# Mutating a minibinder against a DUF4440 domain protein

The target was a DUF4440 domain-containing protein from Bacteroidota: MRFVLYLILLTAPLTALRAQQPETAIKALLEQQIKGWNQGNLETFMQTYWQSDSLVFIGKHGPTYGWQKTLDRYKQSYPDTAAMGKLNFNLLEIRPLSSEVYFVVGKWHLQRTAGDMEGHFTLIIKKIKGAWKIIADHSS

The starting design was a 63-residue minibinder: MSEDDLSEELADALERIAELAEGDFDSPESRRRLIRLMIQAHARIAGEDGDEDYDFDDDFEEQ

Backbone model:
């Protein structure tokens, strides 16, 4: 009778192991990105991106290809902490496309003394060598 | 946005994105396809005006 509980515990879904949860890990990745930005450290911010020549970043000036070129563009656009401001996200959707690929929708907001900025982002986040990385980013 | 408002056309675009993302998309052609699909998906989500003006293949405006 109560020994059925042992079978349930033994057959308990590995959901807790799998629930190092793509959604939880993706939220943690995006928190890491915000923290890097708010520390004024674009290289820490860029660690959340796939470090590859195949990275796709689409900004208001069009596409940029590759991790290094994207970092260089951020350095040009945000030369100091006043320009960077304080970043926050409002996550609207975290959607699995496969077990290893997610589509994320959100709004970004940049609090700056010179005037706030805001927009939308859509991300493709893929599990690469055991870590979740942004492989494509469209930010407007 | 409610959980199931994804249109069939957006769902088809996202399925194609997933296929590209599972591959290596290291060819110029596969990257261009990914960019077009990303722009389409973003425009549907951000509304009518977002980055709809950036749907051409020679977007090297970073000069």
């Amino acid at each position: 009778m109560r020994f059925v509980l042992y079978l349930i515990l033994l057959t308990a879904p590995l959901t807790a192991l799998r629930a190092q949860q793509p959604e939880t890990a993706i939220k943690a990745l995006l928190e890491q990105q915000i923290k890097g930005w708010n520390q004024g450290n674009l290289e820490t911010f860029m660690q959340t991106y796939w470090q590859s020549d195949s990275l796709v970043f689409i900004g208001k000036h069009g596409p940029t290809y590759g991790w290094q070129k994207t970092l260089d563009r951020y350095k040009q656009s945000y030369p100091d902490t006043a320009a960077m401001g304080k970043l926050n996200f409002n996550l609207l959707e975290i959607r699995p496309l496969s077990s290893e690929v997610y589509f994320v929708v959100g709004k970004w907001h940049l609090q700056r003394t010179a005037g706030d900025m805001e927009g939308h982002f859509t991300l493709i986040i893929k599990k690469i060598k055991g870590a979740w990385k942004i492989i494509a980013d469209h930010s407007s | 946005m409610s959980e199931d408002d994804l249109s069939e056309e957006l769902a088809d675009a996202l399925e194609r994105i997933a296929e590209l993302a599972e591959g290596d998309f290291d060819s110029p052609e596969s990257r261009r396809r990914l960019i077009r699909l990303m722009i389409q998906a973003h425009a549907r989500i951000a509304g009518e005006d977002g980055d709809e003006d950036y749907d051409f293949d020679d977007d090297f405006e970073e000069q």

The site lay mostly on the target's strands. Binder helix 1 covered a hydrophobic patch formed by target Leu97, Val101, Phe103 and Ile124. Helix 2 ran from target Val56 and Tyr65 across to target His120, Thr122 and His138.

All structures and binding outcomes here came from computed models of the complex, with nothing measured. Each candidate was compared with the reference, meaning the best design up to that point. Residues belong to the binder unless labelled as the target's.

## 1. Leu14Ala and Glu61Lys

By the model's reckoning, the Leu14Ala and Glu61Lys variant was a far weaker binder than the starting design. It could not be placed reliably on the target. Leu14 had rested against target Arg95, Leu97 and Phe103, whereas Glu61 only grazed target His61. Losing the leucine's hydrophobic bulk was the likelier cause, though neither mutation was tested alone.

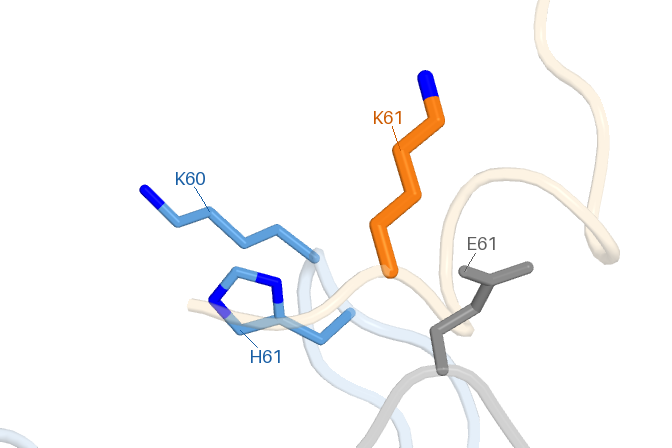
Glu61Lys laid onto the earlier pose, with the old side chain gray, the new one orange, and target Lys60 and His61 blue. Here and below, any dashes link polar atoms that lie close in one sampled model; the text goes by what most predictions agree on, which may be fewer bonds.

## 2. Glu62Asp

Glu62Asp seemed inconsequential for predicted binding. This tail residue kept its charge and gave up only a glancing touch on target His61, while Ala41 picked up target Phe103. The reference stayed unchanged.

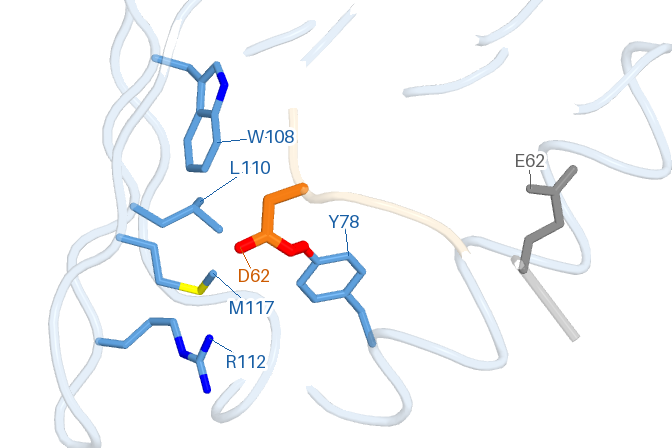
Glu62Asp, with the old binder laid onto the new pose and target Tyr78, Trp108 and Arg112 drawn.

## 3. Ala18Gln and Asp59Glu

In the modelled complex, Ala18Gln with Asp59Glu was affinity-neutral and was not kept. Gln18 retained alanine's contact with target Leu97, hydrogen-bonded to that residue's backbone and reached target Ser98. Position 59 lost its faint contact with target Pro63, and Tyr54 stopped packing against target Lys60, so gains and losses may have cancelled.

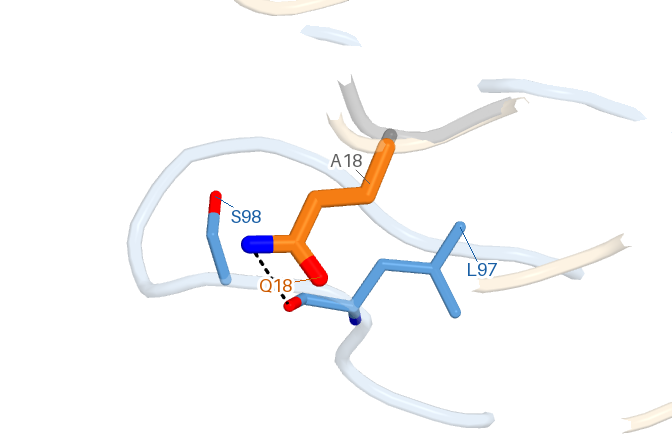
Ala18Gln beside target Leu97 and Ser98.

## 4. Ala18Leu and Phe25Ile

Given Ala18Leu and Phe25Ile, the binder was expected to bind better, and this became the reference. Where alanine had reached only target Leu97, leucine also covered target Ser98 and Val101. In the loop, Ile25 kept target Trp50 but let go of target Ile135.

Elsewhere, Asp26 gained a hydrogen bond to target Ser54 and Ile45 met target Thr122, while Glu22 and Tyr54 lost some packing. Fuller coverage of the hydrophobic patch was a plausible explanation, but the credit belonged to the pair.

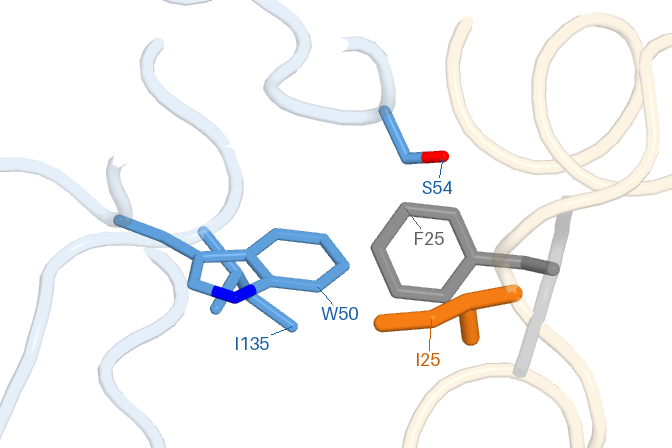
Phe25Ile with target Trp50, Ser54 and Ile135.

## 5. Ile39Phe

The Ile39Phe variant was computed to bind about as well as the reference, which stayed in place. The ring kept isoleucine's contact with target His138 and added target Ile58, and Leu34 met target Val56. There was apparently room for an aromatic group here, but little reward for it.

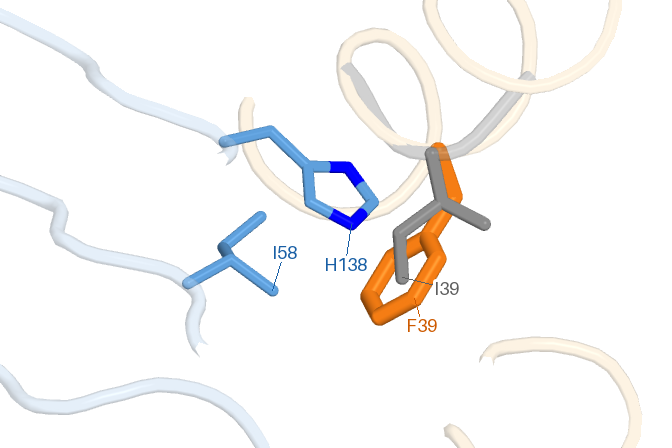
Ile39Phe beside target Ile58 and His138.

## 6. Leu18Tyr and Ala46Glu

Leu18Tyr with Ala46Glu appeared highly unfavorable to predicted binding, and no dependable bound arrangement emerged. Leu18 had fitted against target Leu97, Ser98 and Val101, and Ala46 against target His120. A bulky ring at the first spot or a partly buried charge at the second could have been responsible.

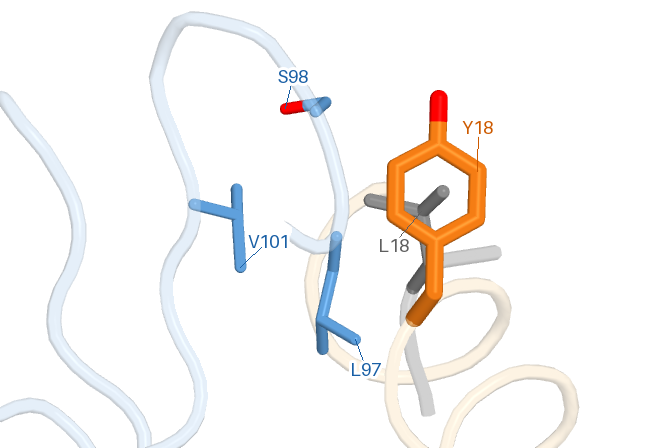
Leu18Tyr with target Leu97, Ser98 and Val101.

## 7. Leu18Phe

Leu18Phe sharply reduced the modelled affinity. Phenylalanine touched the same target residues as leucine, but its neighbours suffered. Ala21 lost target Val101, Glu22 lost its hydrogen bond to target Ser98, and Arg31 lost target Ser54. The rigid ring probably propped helix 1 away from the surface, which might also have happened with tyrosine.

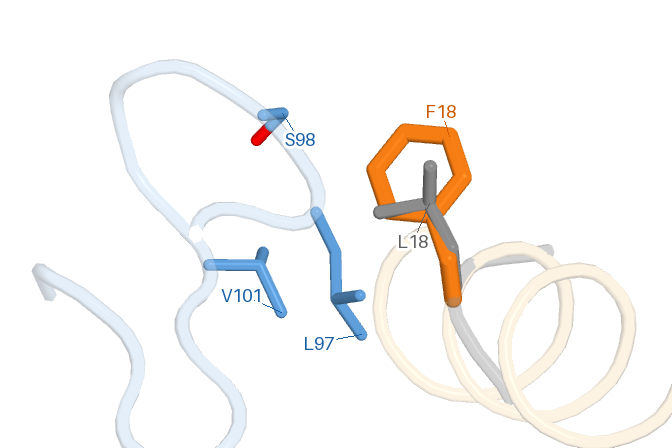
Leu18Phe with target Leu97, Ser98 and Val101.

## 8. Glu61Asp

With Glu61Asp, the binder was predicted to bind much as before. Neither acidic residue held a lasting contact with the target. The pose shifted and Arg31 left target Val56, but the reference was unchanged.

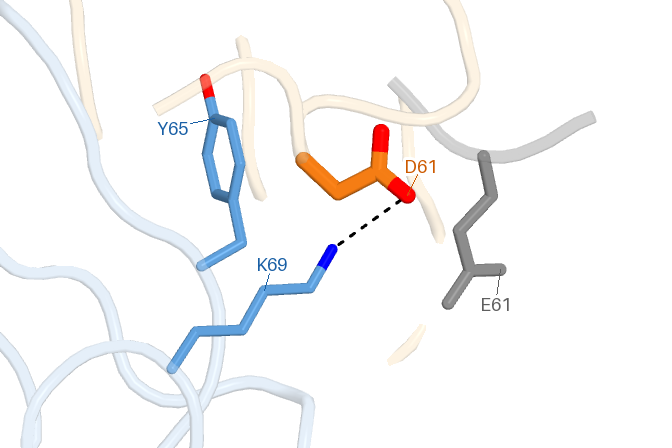
Glu61Asp, with the old binder laid onto the new pose and target Tyr65 and Lys69 drawn.

## 9. Asp26Ser

The model rated the Asp26Ser variant a stronger binder, and it became the reference. Aspartate had hydrogen-bonded to target Ser54, which serine merely brushed, and Arg31 lost its packing against target Ser54 and Val56. These contacts did not explain the gain. One possibility was that a neutral side chain cost less to remove from water at the interface edge.

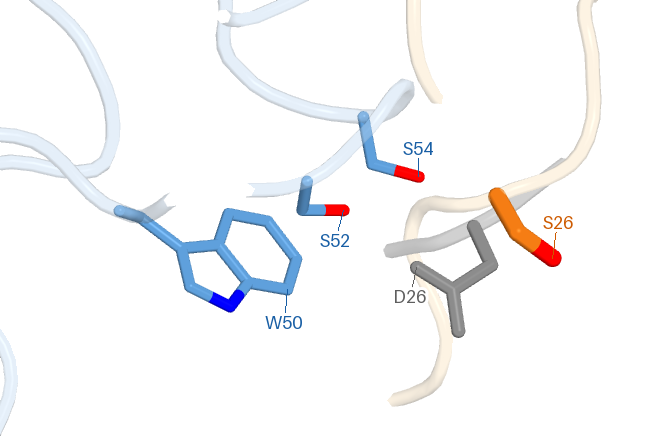
Asp26Ser near target Trp50, Ser52 and Ser54.

## 10. Ile35Pro and Glu61Gln

Placed in the reference, Ile35Pro and Glu61Gln seemed to matter little for predicted binding and were not kept. Ile35 had contacted target Val56, Ile58, Pro63 and Tyr65, and proline retained only the first and last. Gln61 dropped the contacts that Glu61 made in this reference with target Tyr65 and Lys69.

Arg31 gained hydrogen bonds to target Asp53 and Tyr65, perhaps compensating. Proline usually strains a helix, so the result suggested a forgiving position.

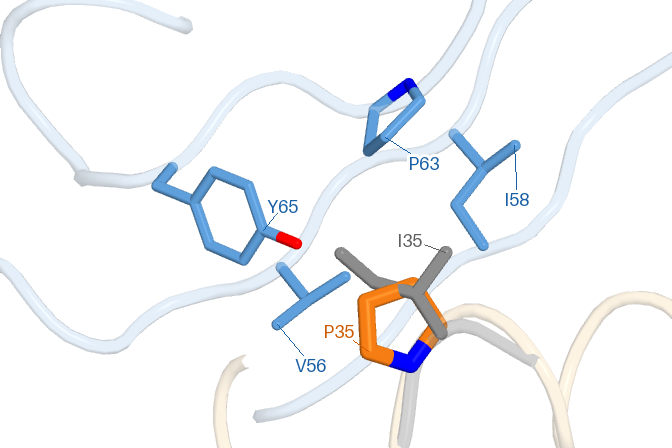
Ile35Pro with target Val56, Ile58, Pro63 and Tyr65.

## 11. Leu18Ala and Met38Ser

For the computed complex, Leu18Ala with Met38Ser was a strongly affinity-reducing change. Position 18 fell back to touching only target Leu97. Met38 had lain against target Ile124, Ala136 and Asp137, a surface that the short, polar serine hardly reached. Both helices lost hydrophobic bulk, and new contacts at Ile17, Ile25 and Arg31 apparently could not make up for it.

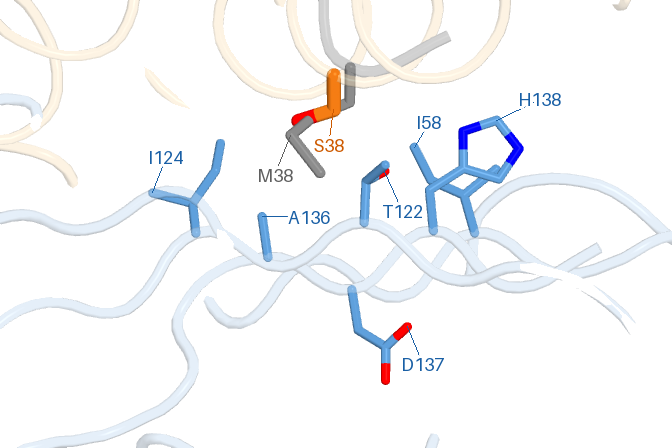
Met38Ser with target residues including Ile58, Ile124, Ala136 and Asp137.

## 12. Ala21Trp and Glu61Ile

A binder given Ala21Trp and Glu61Ile was expected to bind far worse, and its position on the target was uncertain. Ala21 had sat against target Val101, with its backbone hydrogen-bonded to target Lys126. Such a close approach probably left no room for tryptophan, although replacing Glu61 beside target Tyr65 and Lys69 may have contributed.

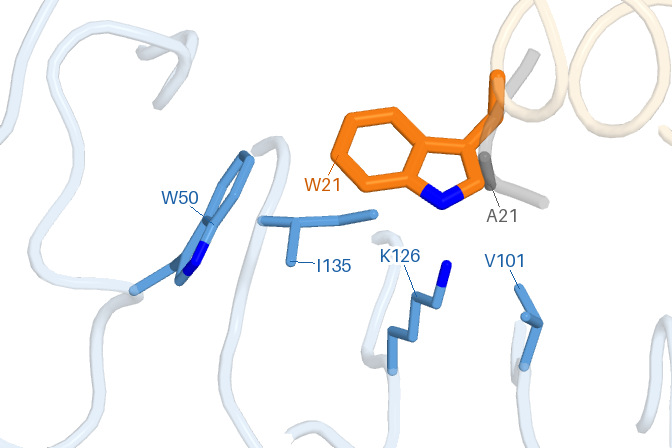
Ala21Trp with target Trp50, Val101, Lys126 and Ile135.

## 13. Met38Thr

According to the model, the Met38Thr variant was a much weaker binder. Threonine contacted target Ile58 in place of target Ile124, Ala136 and Asp137, and His42 lost its packing against target Ser140. New hydrogen bonds from Ser26 and Arg31 did not rescue it. This reference seemed to depend on methionine's long, flexible reach across the strands.

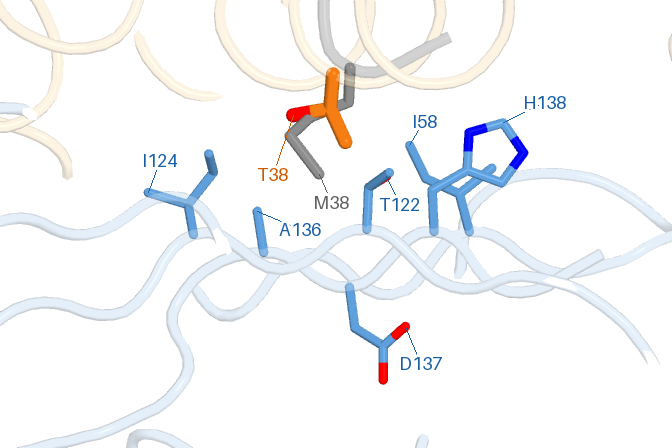
Met38Thr with target residues including Ile58, Ile124, Ala136 and Asp137.

## 14. Glu22Asp and Ala46Thr

Glu22Asp with Ala46Thr looked inconsequential for computed binding, and neither was carried forward. The shorter Asp22 lost the hydrogen bond to target Ser98 and only skimmed target Val101 and Lys126. Thr46 met target His120 as alanine had, while Ile45 traded target Thr122 for target Phe103. The hydrogen bond appeared dispensable in this setting.

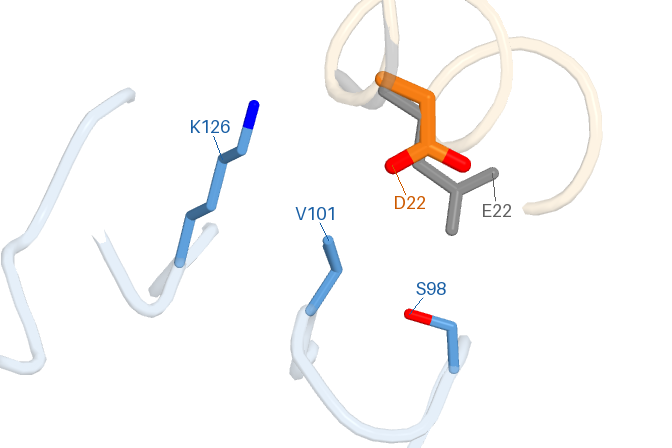
Glu22Asp near target Ser98, Val101 and Lys126.

## 15. Ile39Ser and Glu61Gly

Together, Ile39Ser and Glu61Gly lowered the predicted affinity, and the pose shifted. Ile39 had packed against target Ile58 and His138, which serine scarcely touched. Gly61 exchanged contacts with target Tyr65 and Lys69 for faint ones, mainly along target Phe57 to Lys60. Lost nonpolar packing was a plausible cause, but a more flexible tail could not be excluded.

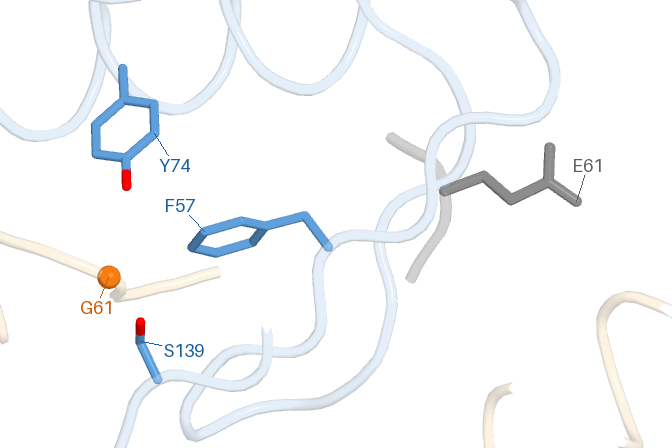
Glu61Gly, with the old binder laid onto the new pose and target Phe57, Tyr74 and Ser139 drawn.

## 16. Glu48Arg

With Glu48Arg, the binder was expected to bind about the same, so the reference stood. Glutamate had only grazed target Ser140, and arginine found no steady partner. This loop position was probably too peripheral for a charge reversal to matter.

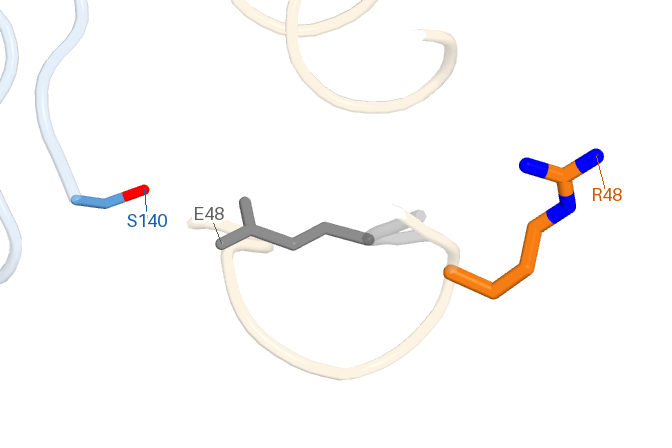
Glu48Arg with target Ser140.

## 17. Ser7Arg and Ile35Ala

By the model's estimate, the Ser7Arg and Ile35Ala variant was a stronger binder, and it became the reference. Position 7 had no lasting target contact before or after. Ala35 kept target Pro63 and Tyr65 while releasing target Val56 and Ile58.

Around it, Leu34 reached target Ala136, Arg31 met target Ser54, and the Ile25 backbone hydrogen-bonded to that same serine. The smaller side chain may have let this region settle closer, though an indirect effect of Arg7 remained possible.

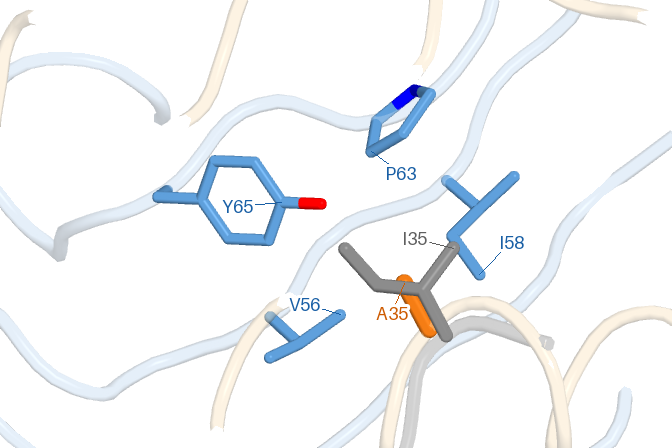
Ile35Ala with target Val56, Ile58, Pro63 and Tyr65.

## 18. Glu22Asp and Ile39Phe

Glu22Asp with Ile39Phe appeared very unfavorable to modelled binding. Asp22 again lost the hydrogen bond to target Ser98, while Phe39 kept target Ile58 and His138. Although Met38 and Tyr54 gained contacts, Ala35, Ala41 and Ile45 lost target Pro63, Phe103 and Thr122, respectively.

Both mutations had been tolerated in earlier candidates. Perhaps helix 2 now sat too snugly for the ring, or the two mutations were costly only together.

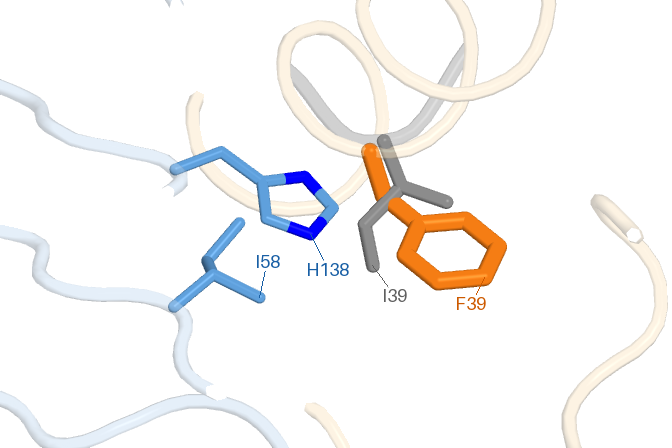
Ile39Phe with target Ile58 and His138.

## 19. Met38Thr and Ile45Val

In the predicted complex, Met38Thr with Ile45Val was roughly affinity-neutral and was not kept. Thr38 retained target Ile58 but lost target Leu123, Ile124, Ala136 and Asp137. Val45 held target Phe103 and Val105 but lost target Thr122. The Ser26 backbone gained a hydrogen bond to target Ser54, while Glu22 lost its bond to target Ser98.

The contacts did not explain why Met38Thr was tolerated here after its large cost in candidate 13. Either Val45 or the Arg7 and Ala35 background may have changed what position 38 needed.

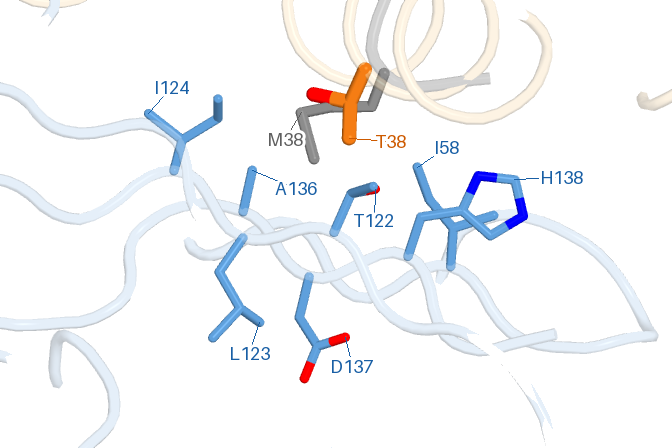
Met38Thr with target residues including Ile58, Leu123, Ile124, Ala136 and Asp137.

## The final design and what the target wanted

The best design was candidate 17, carrying Ser7Arg, Ala18Leu, Phe25Ile, Asp26Ser and Ile35Ala: MSEDDLREELADALERILELAEGDISSPESRRRLARLMIQAHARIAGEDGDEDYDFDDDFEEQ

It was predicted to bind far better than the starting design, with a confidently modelled interface.

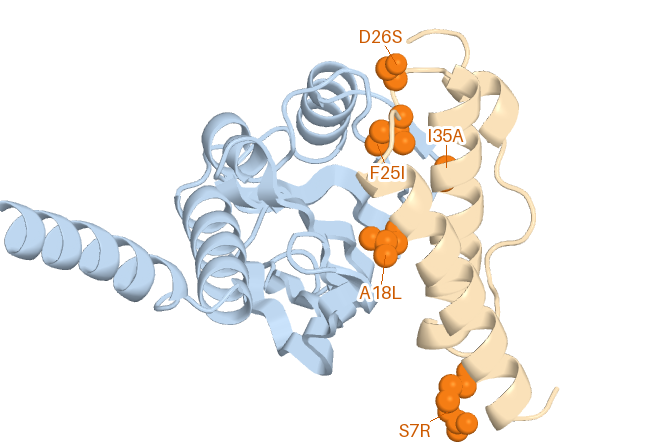
The final complex, with the target pale blue, the binder pale orange and the side chains that differ from the start as orange spheres.

On helix 1, the predictions favored medium-sized aliphatic side chains, with Leu14, Ile17 and Leu18 covering target Leu97, Val101, Phe103 and Ile124. A small Ala21 suited the close approach to target Lys126. In the following loop, they favored Ile25 against target Trp50 and serine over aspartate at position 26.

On helix 2, the favored arrangement was a small Ala35 by target Pro63 and Tyr65, followed by nonpolar Met38, Ile39 and Ile45 along the strands. His42 supplied hydrogen bonds to target Thr122, His138 and Ser140, although it was never mutated to test its importance. Single mutations at positions 48, 61 and 62 offered little.

The predictions argued against an aromatic ring at position 18 and, from paired mutations only, against Ala14, Trp21 and Ser39. Shortening Met38 or putting a ring at position 39 was tolerated in one setting and very costly in another, so both called for rechecking whenever the rest of the binder changed.